How can one small binding surface cover exposed hydrophobic side chains while also giving nearby acidic groups the polar partners they need? That is the problem posed by this site on the Gnk2-homologous domain of cysteine-rich repeat secretory protein 59 from Arabidopsis thaliana, where aspartates lie among aromatic and aliphatic residues. The binder is a nanobody.

The target sequence is: HMDTFCIDSSRNTTGNTTYNKNLNTMLSTFRNQSSIVNNYNLTTGLASDTVYGMFLCTGDVNITTCNNCVKNATIEIVKNCTNHREAIIYYIDCMVRYSDKFF

The starting nanobody is: QLQLVESGGGLVQAGGSLRLSCTASGSYIRAGWFRQGPGKEREFVAYISARSGSTYYADSVKGRFTISRDNAKNTLYLQMNSLKSEDTAVYYCAALQLVLNRLSRVWGKGTRVTVSS

This is the structural model for those sequences.
């Protein structure tokens, strides 16, 4: 139920980075916010460690369906796109995107 | 703006086959089929990704239905084999679009499939 696009970035390195911490904070926030809203934009971090991201659910699903979709998508995007600074995942009912470039 | 036009529905005997078509007037991220049986909620049947060509099926149709795409005609197909009475439904083409950071699902009008025993 997913279509994942991992965008290469030379800035993301193996191991613990501030960028990865900011990304994890963002994705955790998305899991929480998708129980309340069907779309959300967030920026985490500062300067070169800034992560921009969003989730969107389709307008025709209820909030429970949206939340379930975003929970799954946020887990899979990191799993499938390890150490990527930009990625997009599409599910049946939602999408999640993050990037080191403003969008 | 994006329009989806389905065709190919009809009456068919159990065990038979039908092929549905859906022509799109523009581009999308992924498209596929949902269906709604009498007195039931609309349910997912199959999707195909426009970019990767990856396909996904509901468990109830896996092995019997095949989704495919003709890129030159911007047309999806749903080949339905080994049809059962529980496949009786209105089948809707649906496409996922992203425009100005809004994720929308666009629906066709539907095509009726009736499977008789």
């Amino acid at each position: 139920h997913m279509d994942t696009f991992c965008i290469d970035s030379s800035r993301n390195t193996t191991g613990n980075t501030t960028y990865n911490k900011n990304l994890n904070t963002m994705l955790s926030t998305f899991r929480n916010q998708s129980s309340i809203v069907n779309n959300y934009n967030l920026t985490t971090g500062l300067a070169s460690d800034t992560v921009y991201g969003m989730f969107l659910c389709t307008g025709d699903v209820n909030i429970t369906t949206c939340n379930n979709c975003v929970k799954n998508a946020t887990i899979e995007i990191v799993k499938n796109c390890t150490n990527h600074r930009e990625a997009i995942i599409y599910y049946i009912d939602c999408m999640v995107r993050y990037s080191d470039k403003f969008f | 703006q994006l329009q989806l036009v389905e065709s190919g529905g009809g009456l068919v005997q159990a065990g038979g086959s039908l092929r549905l078509s859906c022509t799109a007037s523009g581009s999308y991220i992924r498209a596929g089929w949902f269906r709604q049986g009498p007195g039931k909620e609309r349910e997912f049947v199959a999707y195909i990704s426009a970019r990767s060509g990856s396909t996904y099926y509901a468990d109830s149709v896996k092995g019997r239905f095949t989704i495919s795409r003709d890129n030159a005609k911007n047309t999806l197909y749903l080949q339905m084999n080994s049809l059962k009475s529980e496949d009786t439904a209105v089948y809707y083409c649906a496409a996922l679009q992203l425009v100005l950071n809004r994720l929308s699902r666009v629906w066709g009008k539907g095509t009726r499939v009736t499977v008789s025993s």

All structures here are predicted, and all binding outcomes are computed from them rather than measured. Numbering runs sequentially along each chain, not by an antibody scheme. Mutations are always in the binder, and each variant is made from and compared with the current lead, initially the starting nanobody.

Q: What does Y47H/Y56I/L103Y do? Binder Y47 rests on target I92, Y56 on target H1 and M2, and L103, in CDR3, on target L56, C57, T58, C94 and M95.

A: Computed binding goes down sharply, and the complex cannot be modelled reliably. Tyrosine may be too bulky for the leucine's place, although the two lost aromatic contacts could also matter.

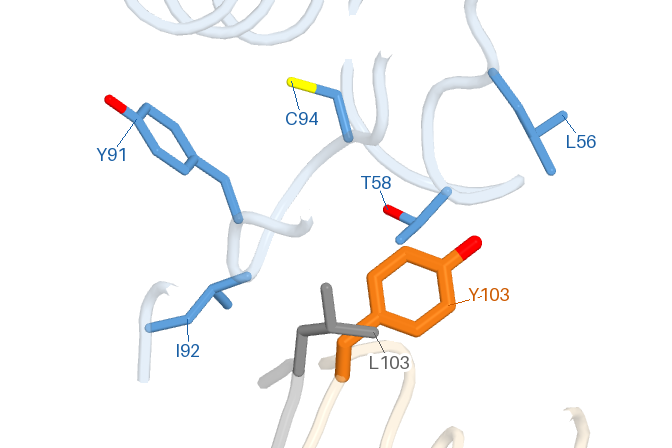
L103Y near target L56, T58 and C94, with the old binder laid onto the new pose, the old side chain gray, the new one orange and target residues blue. Throughout, dashed lines are the polar contacts of just the one model drawn; the text counts only contacts that most of the models share.

Q: How does I29T/Y56W fare? Binder I29 touches target Y90, while Y56 lies against target H1 and M2 and hydrogen-bonds to the latter's backbone.

A: Predicted affinity is about the same, so the current lead stays. Tryptophan reproduces the tyrosine's contacts, whereas threonine finds no steady partner, suggesting that the isoleucine contact is dispensable here.

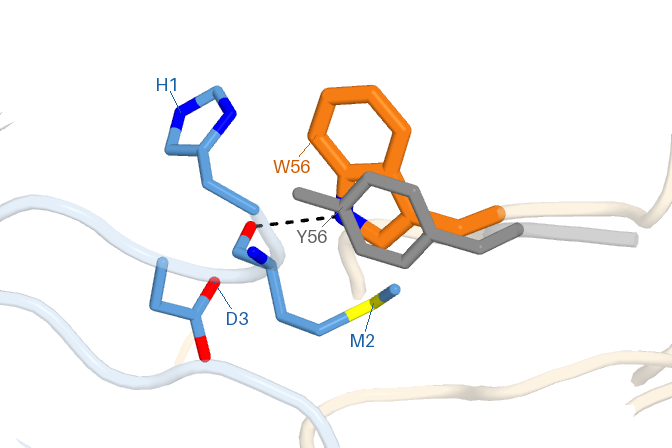
Y56W beside target H1, M2 and D3.

Q: What follows from R30F/N101D/R105Y? Binder R30 contacts target Y90 and Y91, N101 touches target M54, and R105 forms salt bridges with target D60 and D93.

A: The combination is computed to be highly unfavorable, with no dependable binding geometry. Removing two positive charges and adding a negative one probably suits this acidic surface poorly.

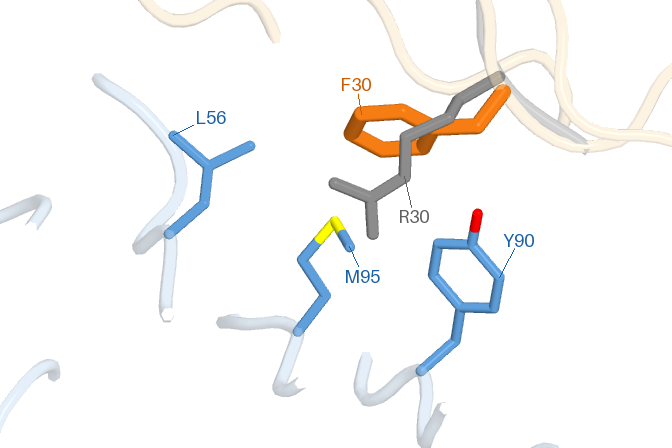
R30F near target L56, Y90 and M95, with the old binder laid onto the new pose.

Q: What about R51I/S54N, in CDR2? Binder R51 lies against target F5, and S54 has no consistent contact.

A: Predicted affinity increases slightly, and this variant becomes the current lead. Isoleucine keeps the contact with target F5, which binder S52 now also touches, and asparagine adds a hydrogen bond to target D3. Either a nonpolar neighbor for the ring or an extra donor for the carboxylate could explain the gain.

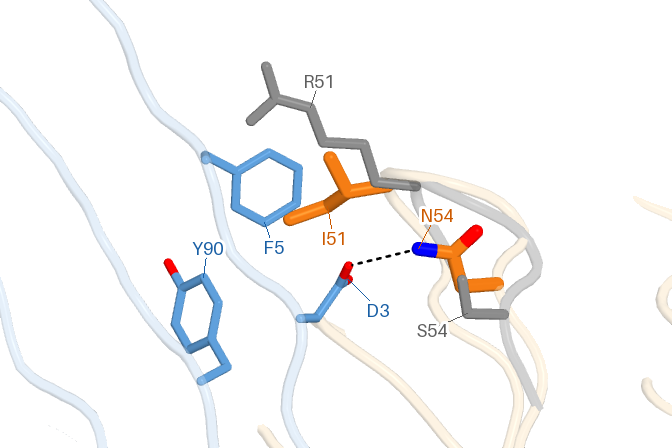
R51I/S54N with target D3, F5 and Y90.

Q: What is the effect of R30M/L103D? Binder R30 hydrogen-bonds to the backbone of target Y90 and Y91, and L103 covers the patch around target L56 and C94.

A: This variant is far inferior by the score, and its placement is uncertain. A likely cost is stripping water from a charged aspartate to set it against a largely nonpolar patch.

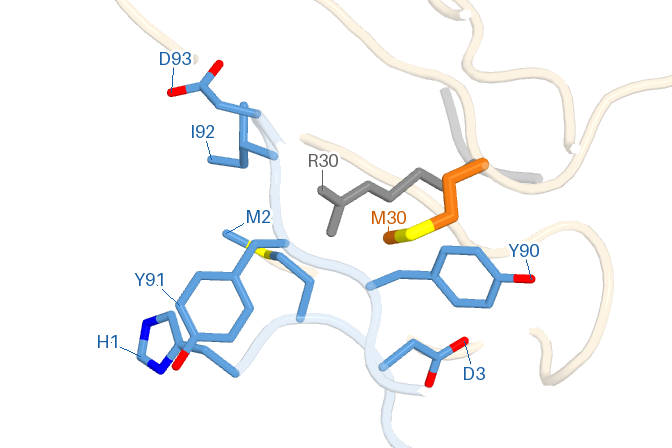
R30M with target M2, Y90, Y91 and I92.

Q: And R30M/R105W? Binder R30 sits against target Y90 and Y91, while R105 pairs with target D60 and D93.

A: Computed binding probably goes down, and the current lead is kept. Methionine touches target M2 and Y90. Tryptophan lies on target I92 and retains a hydrogen bond to its backbone, but both salt bridges are gone, which may account for a decline.

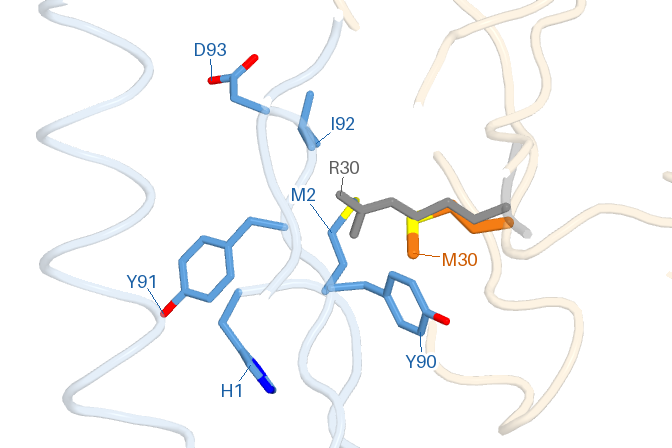
R30M among target M2, Y90 and Y91.

Q: How does T55K/L103N compare? Binder T55 has no regular partner, whereas L103 nestles against target L56, C57, T58, C94 and M95.

A: Predicted affinity decreases greatly, and no convincing complex emerges. Asparagine is close to leucine in size but polar, so lost hydrophobic packing is the likelier cause, though the lysine is not tested separately.

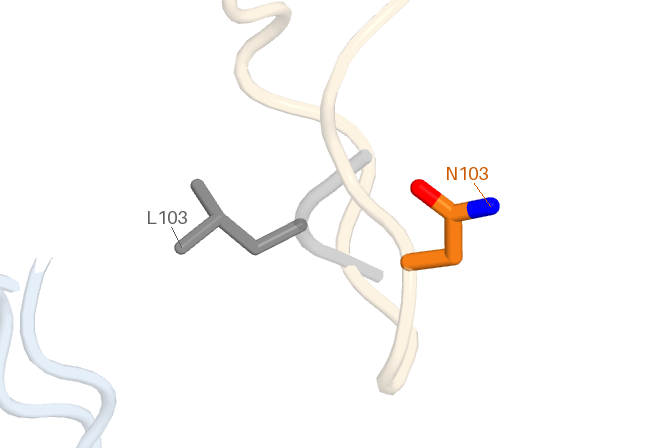
L103N, with the old binder laid onto the new pose.

Q: What happens with R30Y/L103V? It replaces the arginine on target Y90 and Y91 and the leucine that reaches from target L56 to M95.

A: The pair is computed to be slightly favorable and is carried forward. Tyrosine touches target M2, D3 and Y90 and hydrogen-bonds to that aspartate. Valine holds target L56, C57 and T58 but no longer reaches C94 or M95. The tyrosine's new contacts may offset the shorter reach of a side chain that is still hydrophobic.

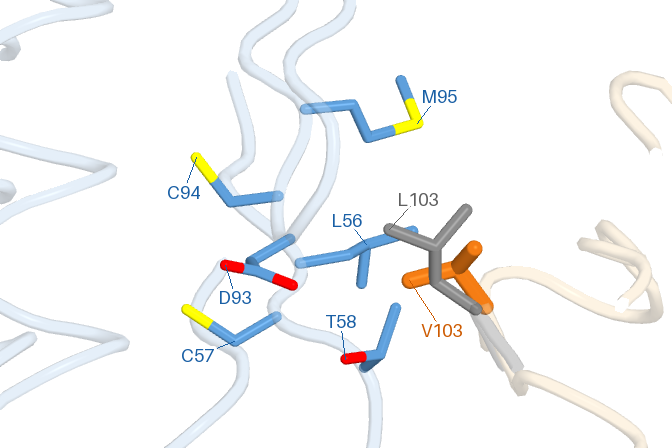
L103V with target L56, C57, T58, C94 and M95.

Q: What comes of Y30N/S49R/Y56K? All three binder residues hydrogen-bond to target D3, and both tyrosines also touch target M2.

A: Computed binding goes down steeply, leaving no trustworthy pose. Positive charge near an aspartate apparently cannot make up for two lost rings and a disturbed set of hydrogen bonds.

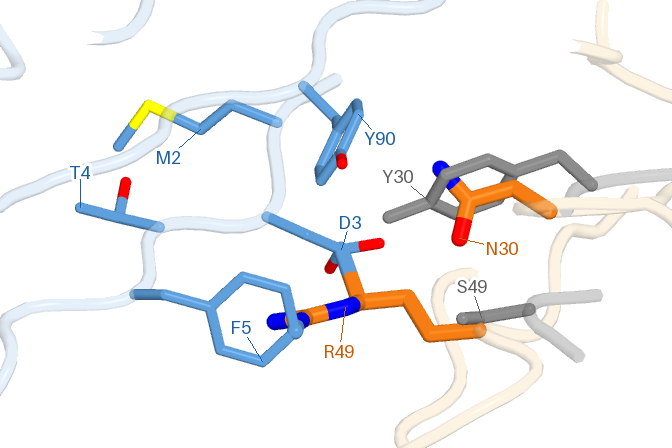
Y30N/S49R near target M2, D3, F5 and Y90.

Q: Where does Y47I/S49R land? Binder Y47 lies against target M2 and I92, and S49 hydrogen-bonds to target D3.

A: It is much inferior by the score, and the nanobody has no well-defined position. Arginine may crowd the space that serine occupies, or isoleucine may fail to replace the ring's packing.

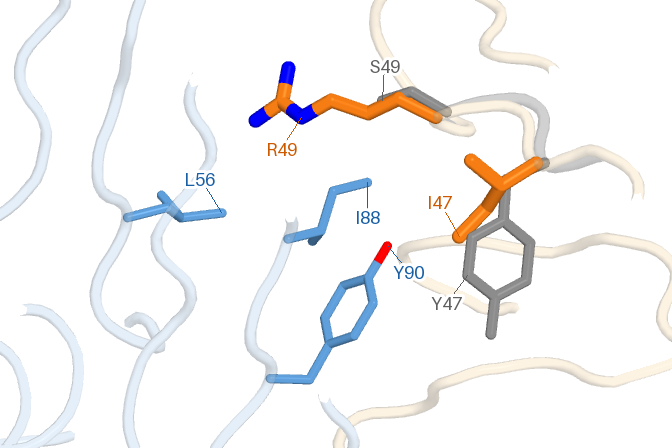
Y47I/S49R near target L56, I88 and Y90, with the old binder laid onto the new pose.

Q: What does S52K/N101Y change? Binder S52 hydrogen-bonds to target D3, while N101 only grazes target M54 and L56.

A: Predicted affinity decreases. Lysine lies along target D3 and F5 and bonds to the backbone of target T4, and tyrosine reaches target M54 and F103. These additions may be worth less than what disappears, including the serine's hydrogen bond and the contact of binder I51 with target Y90.

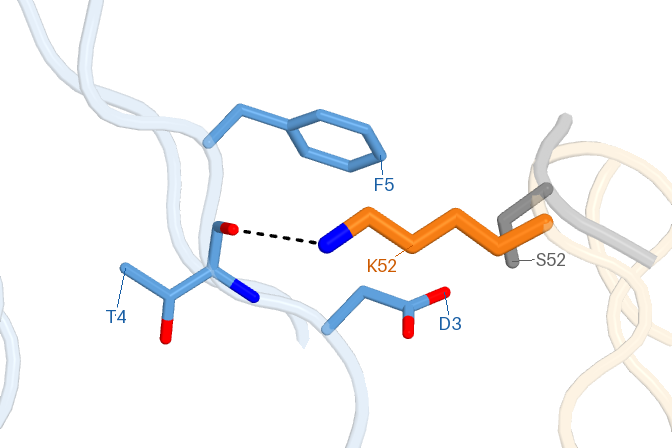
S52K beside target D3, T4 and F5.

Q: How does S49K/L98I/V103L do? Binder S49 bonds to target D3, L98 touches target M95, and V103 sits on target L56, C57 and T58.

A: Computed binding is essentially unchanged, and the variant is not adopted. Lysine forms a salt bridge with target D3, and the restored leucine reaches target C94. However, binder I98 loses target M95, and binder I51 loses target F5 and Y90, so gains and losses plausibly cancel.

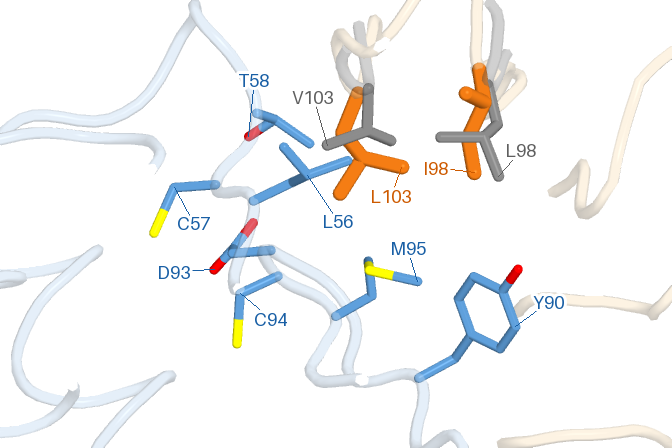
V103L/L98I with target L56, Y90, C94 and M95.

Q: What of Y30T/S52K? Both binder residues hydrogen-bond to target D3, and the tyrosine also meets target M2 and Y90.

A: The change is computed to be strongly unfavorable, and the model is too uncertain to show new contacts. Threonine probably lacks the reach to cover target Y90, while the aspartate loses two established partners at once.

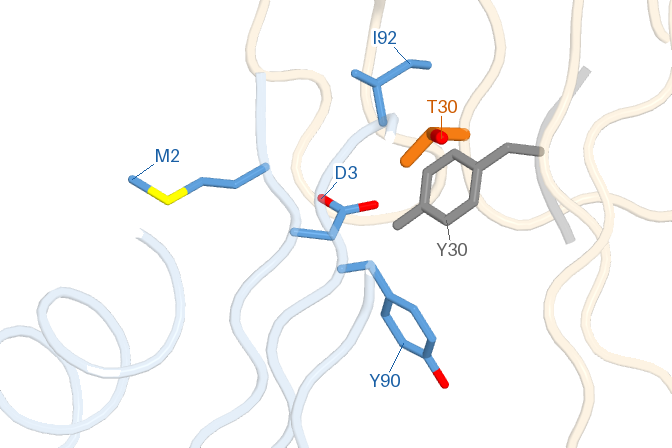
Y30T with target M2, D3, Y90 and I92.

Q: What results from Y30M/R102K/V103L? Binder Y30 contacts target M2, D3 and Y90, R102 just brushes target L56, and V103 covers target L56 through T58.

A: Predicted affinity increases, making this the current lead. Leucine extends to target C94 and M95 again, methionine keeps only target Y90, and lysine remains as peripheral as the arginine. Fuller hydrophobic packing is a reasonable explanation, but no single mutation can be given the credit.

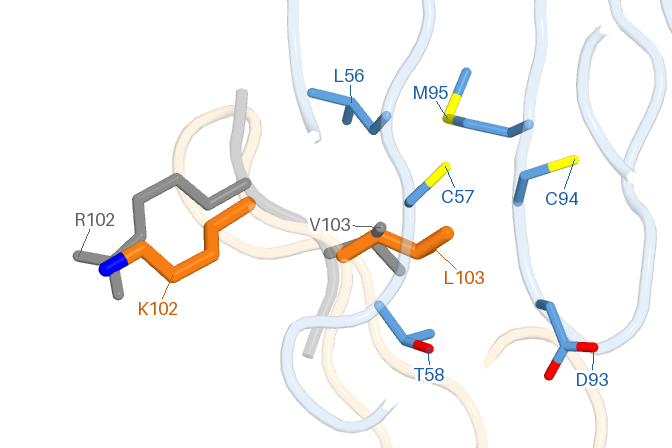
V103L/R102K with target L56, T58, C94 and M95.

Q: How does A31M/N54R/L100G turn out? Binder N54 hydrogen-bonds to target D3, and neither A31 nor L100 in the binder makes a lasting contact.

A: By the score it is slightly inferior. Arginine makes a salt bridge with target D3 and bonds to the backbone of target T4, while the other two positions still lack partners. The contacts do not explain the dip.

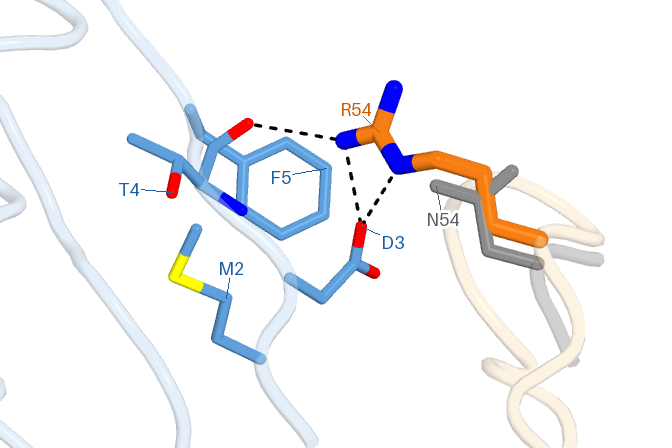
N54R near target D3, T4 and F5.

Q: What does S52M/R105D bring? Binder S52 contacts target D3 and F5, and R105 bridges target D60 and D93.

A: Computed binding goes far down, with no credible arrangement of the complex. An aspartate would be expected to repel the two carboxylates that arginine attracts, and methionine cannot donate the serine's hydrogen bond.

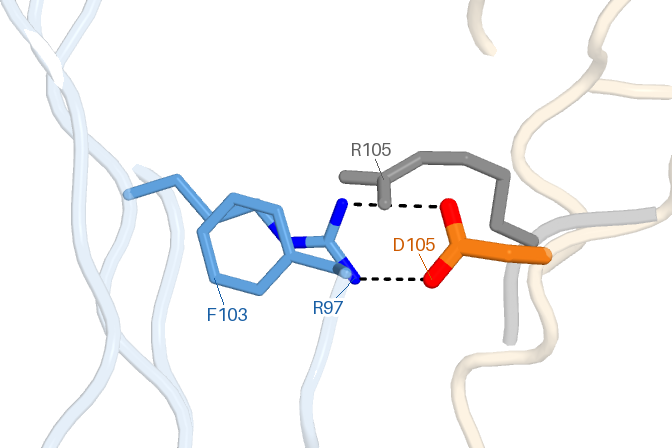
R105D near target R97 and F103, with the old binder laid onto the new pose.

Q: And Y56F/R105F? Binder Y56 leans on target M2, while R105 has its salt bridges and a hydrogen bond to the backbone of target I92.

A: Predicted affinity decreases sharply, and the pose is unresolved. Phenylalanine preserves the ring at binder position 56 but offers none of arginine's polar chemistry, so R105F is the stronger suspect.

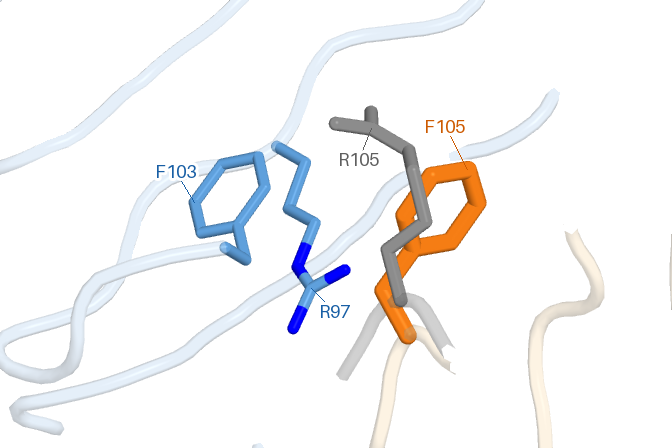
R105F near target R97 and F103, with the old binder laid onto the new pose.

Q: What is the outcome of Y56N/L103S? The tyrosine touches target M2, and the leucine spans target L56, C57, T58, C94 and M95.

A: These mutations are computed to be very unfavorable. Asparagine still meets target M2 and adds target H1 and I92. Serine keeps only target L56 and a hydrogen bond to the backbone of target C57, and binder L98 loses target M95. New polar bonds seem a poor exchange for covering this patch.

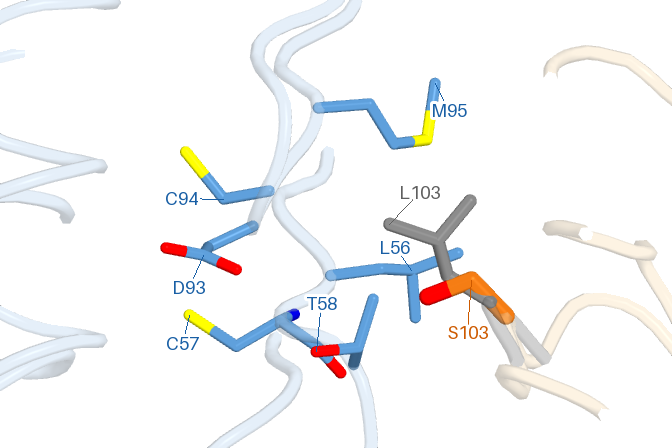
L103S with target L56, C57, C94 and M95.

Q: How does S52G/R105W fare? Binder S52 engages target D3 and F5, and R105 pairs its charge with target D60 and D93.

A: Computed binding goes down by a wide margin. Glycine makes no steady contact, and tryptophan settles on target M2 and I92, keeping the backbone hydrogen bond but neither salt bridge. Weakening both acidic regions together may explain why this decline is clearer than that of R30M/R105W.

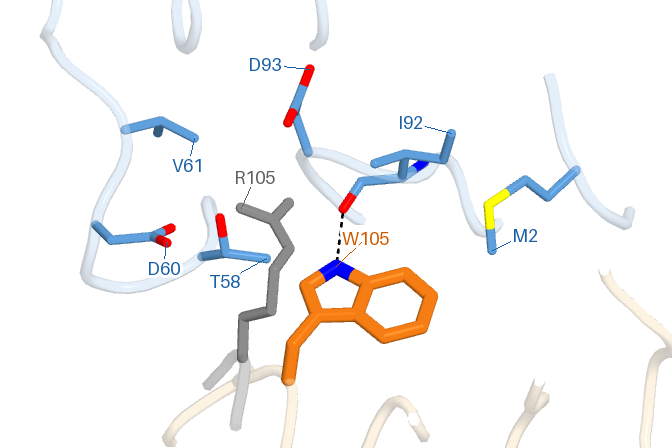
R105W with target M2, D60, I92 and D93.

Q: Which design is best overall?

A: It is the lead produced by Y30M/R102K/V103L. It differs from the start by R30M/R51I/S54N/R102K, with binder position 103 back at leucine. Its predicted affinity is far higher than the starting nanobody's, and its interface is modelled with confidence.

Its sequence is: QLQLVESGGGLVQAGGSLRLSCTASGSYIMAGWFRQGPGKEREFVAYISAISGNTYYADSVKGRFTISRDNAKNTLYLQMNSLKSEDTAVYYCAALQLVLNKLSRVWGKGTRVTVSS

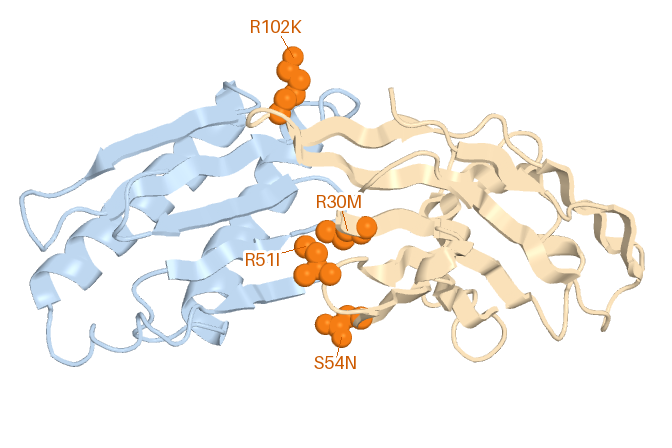
The whole final complex, with the target pale blue, the binder pale orange and side chains that differ from the start as orange spheres.

Q: What does this target want from a binder?

A: The predictions favor two anchors in CDR3. One is an aliphatic side chain at binder position 103, on the patch around target L56 and C94: leucine covers it most fully, and valine is tolerated. The other is binder R105, paired with target D60 and D93. Binder L98 on target M95 and binder W107 on target D60 support them.

Around target D3, the predictions favor small, neutral hydrogen-bond donors, namely binder S49, S52 and N54. Variants that add a salt bridge there bring no net computed gain. Nonpolar packing completes the modelled interface, with binder I29 and M30 on target Y90, I51 on target F5, F44 and Y47 on target I92, and Y56 on target M2. Tyrosine is also accommodated at binder position 30, and tryptophan at 56.

In the binder, the predictions disfavor polar, charged or tyrosine side chains at 103, aromatic or acidic ones at 105, short polar ones at 30, arginine at 49 and replacement of S52. Because every variant combines mutations, these preferences are inferences from recurring patterns, best supported at positions 103 and 105.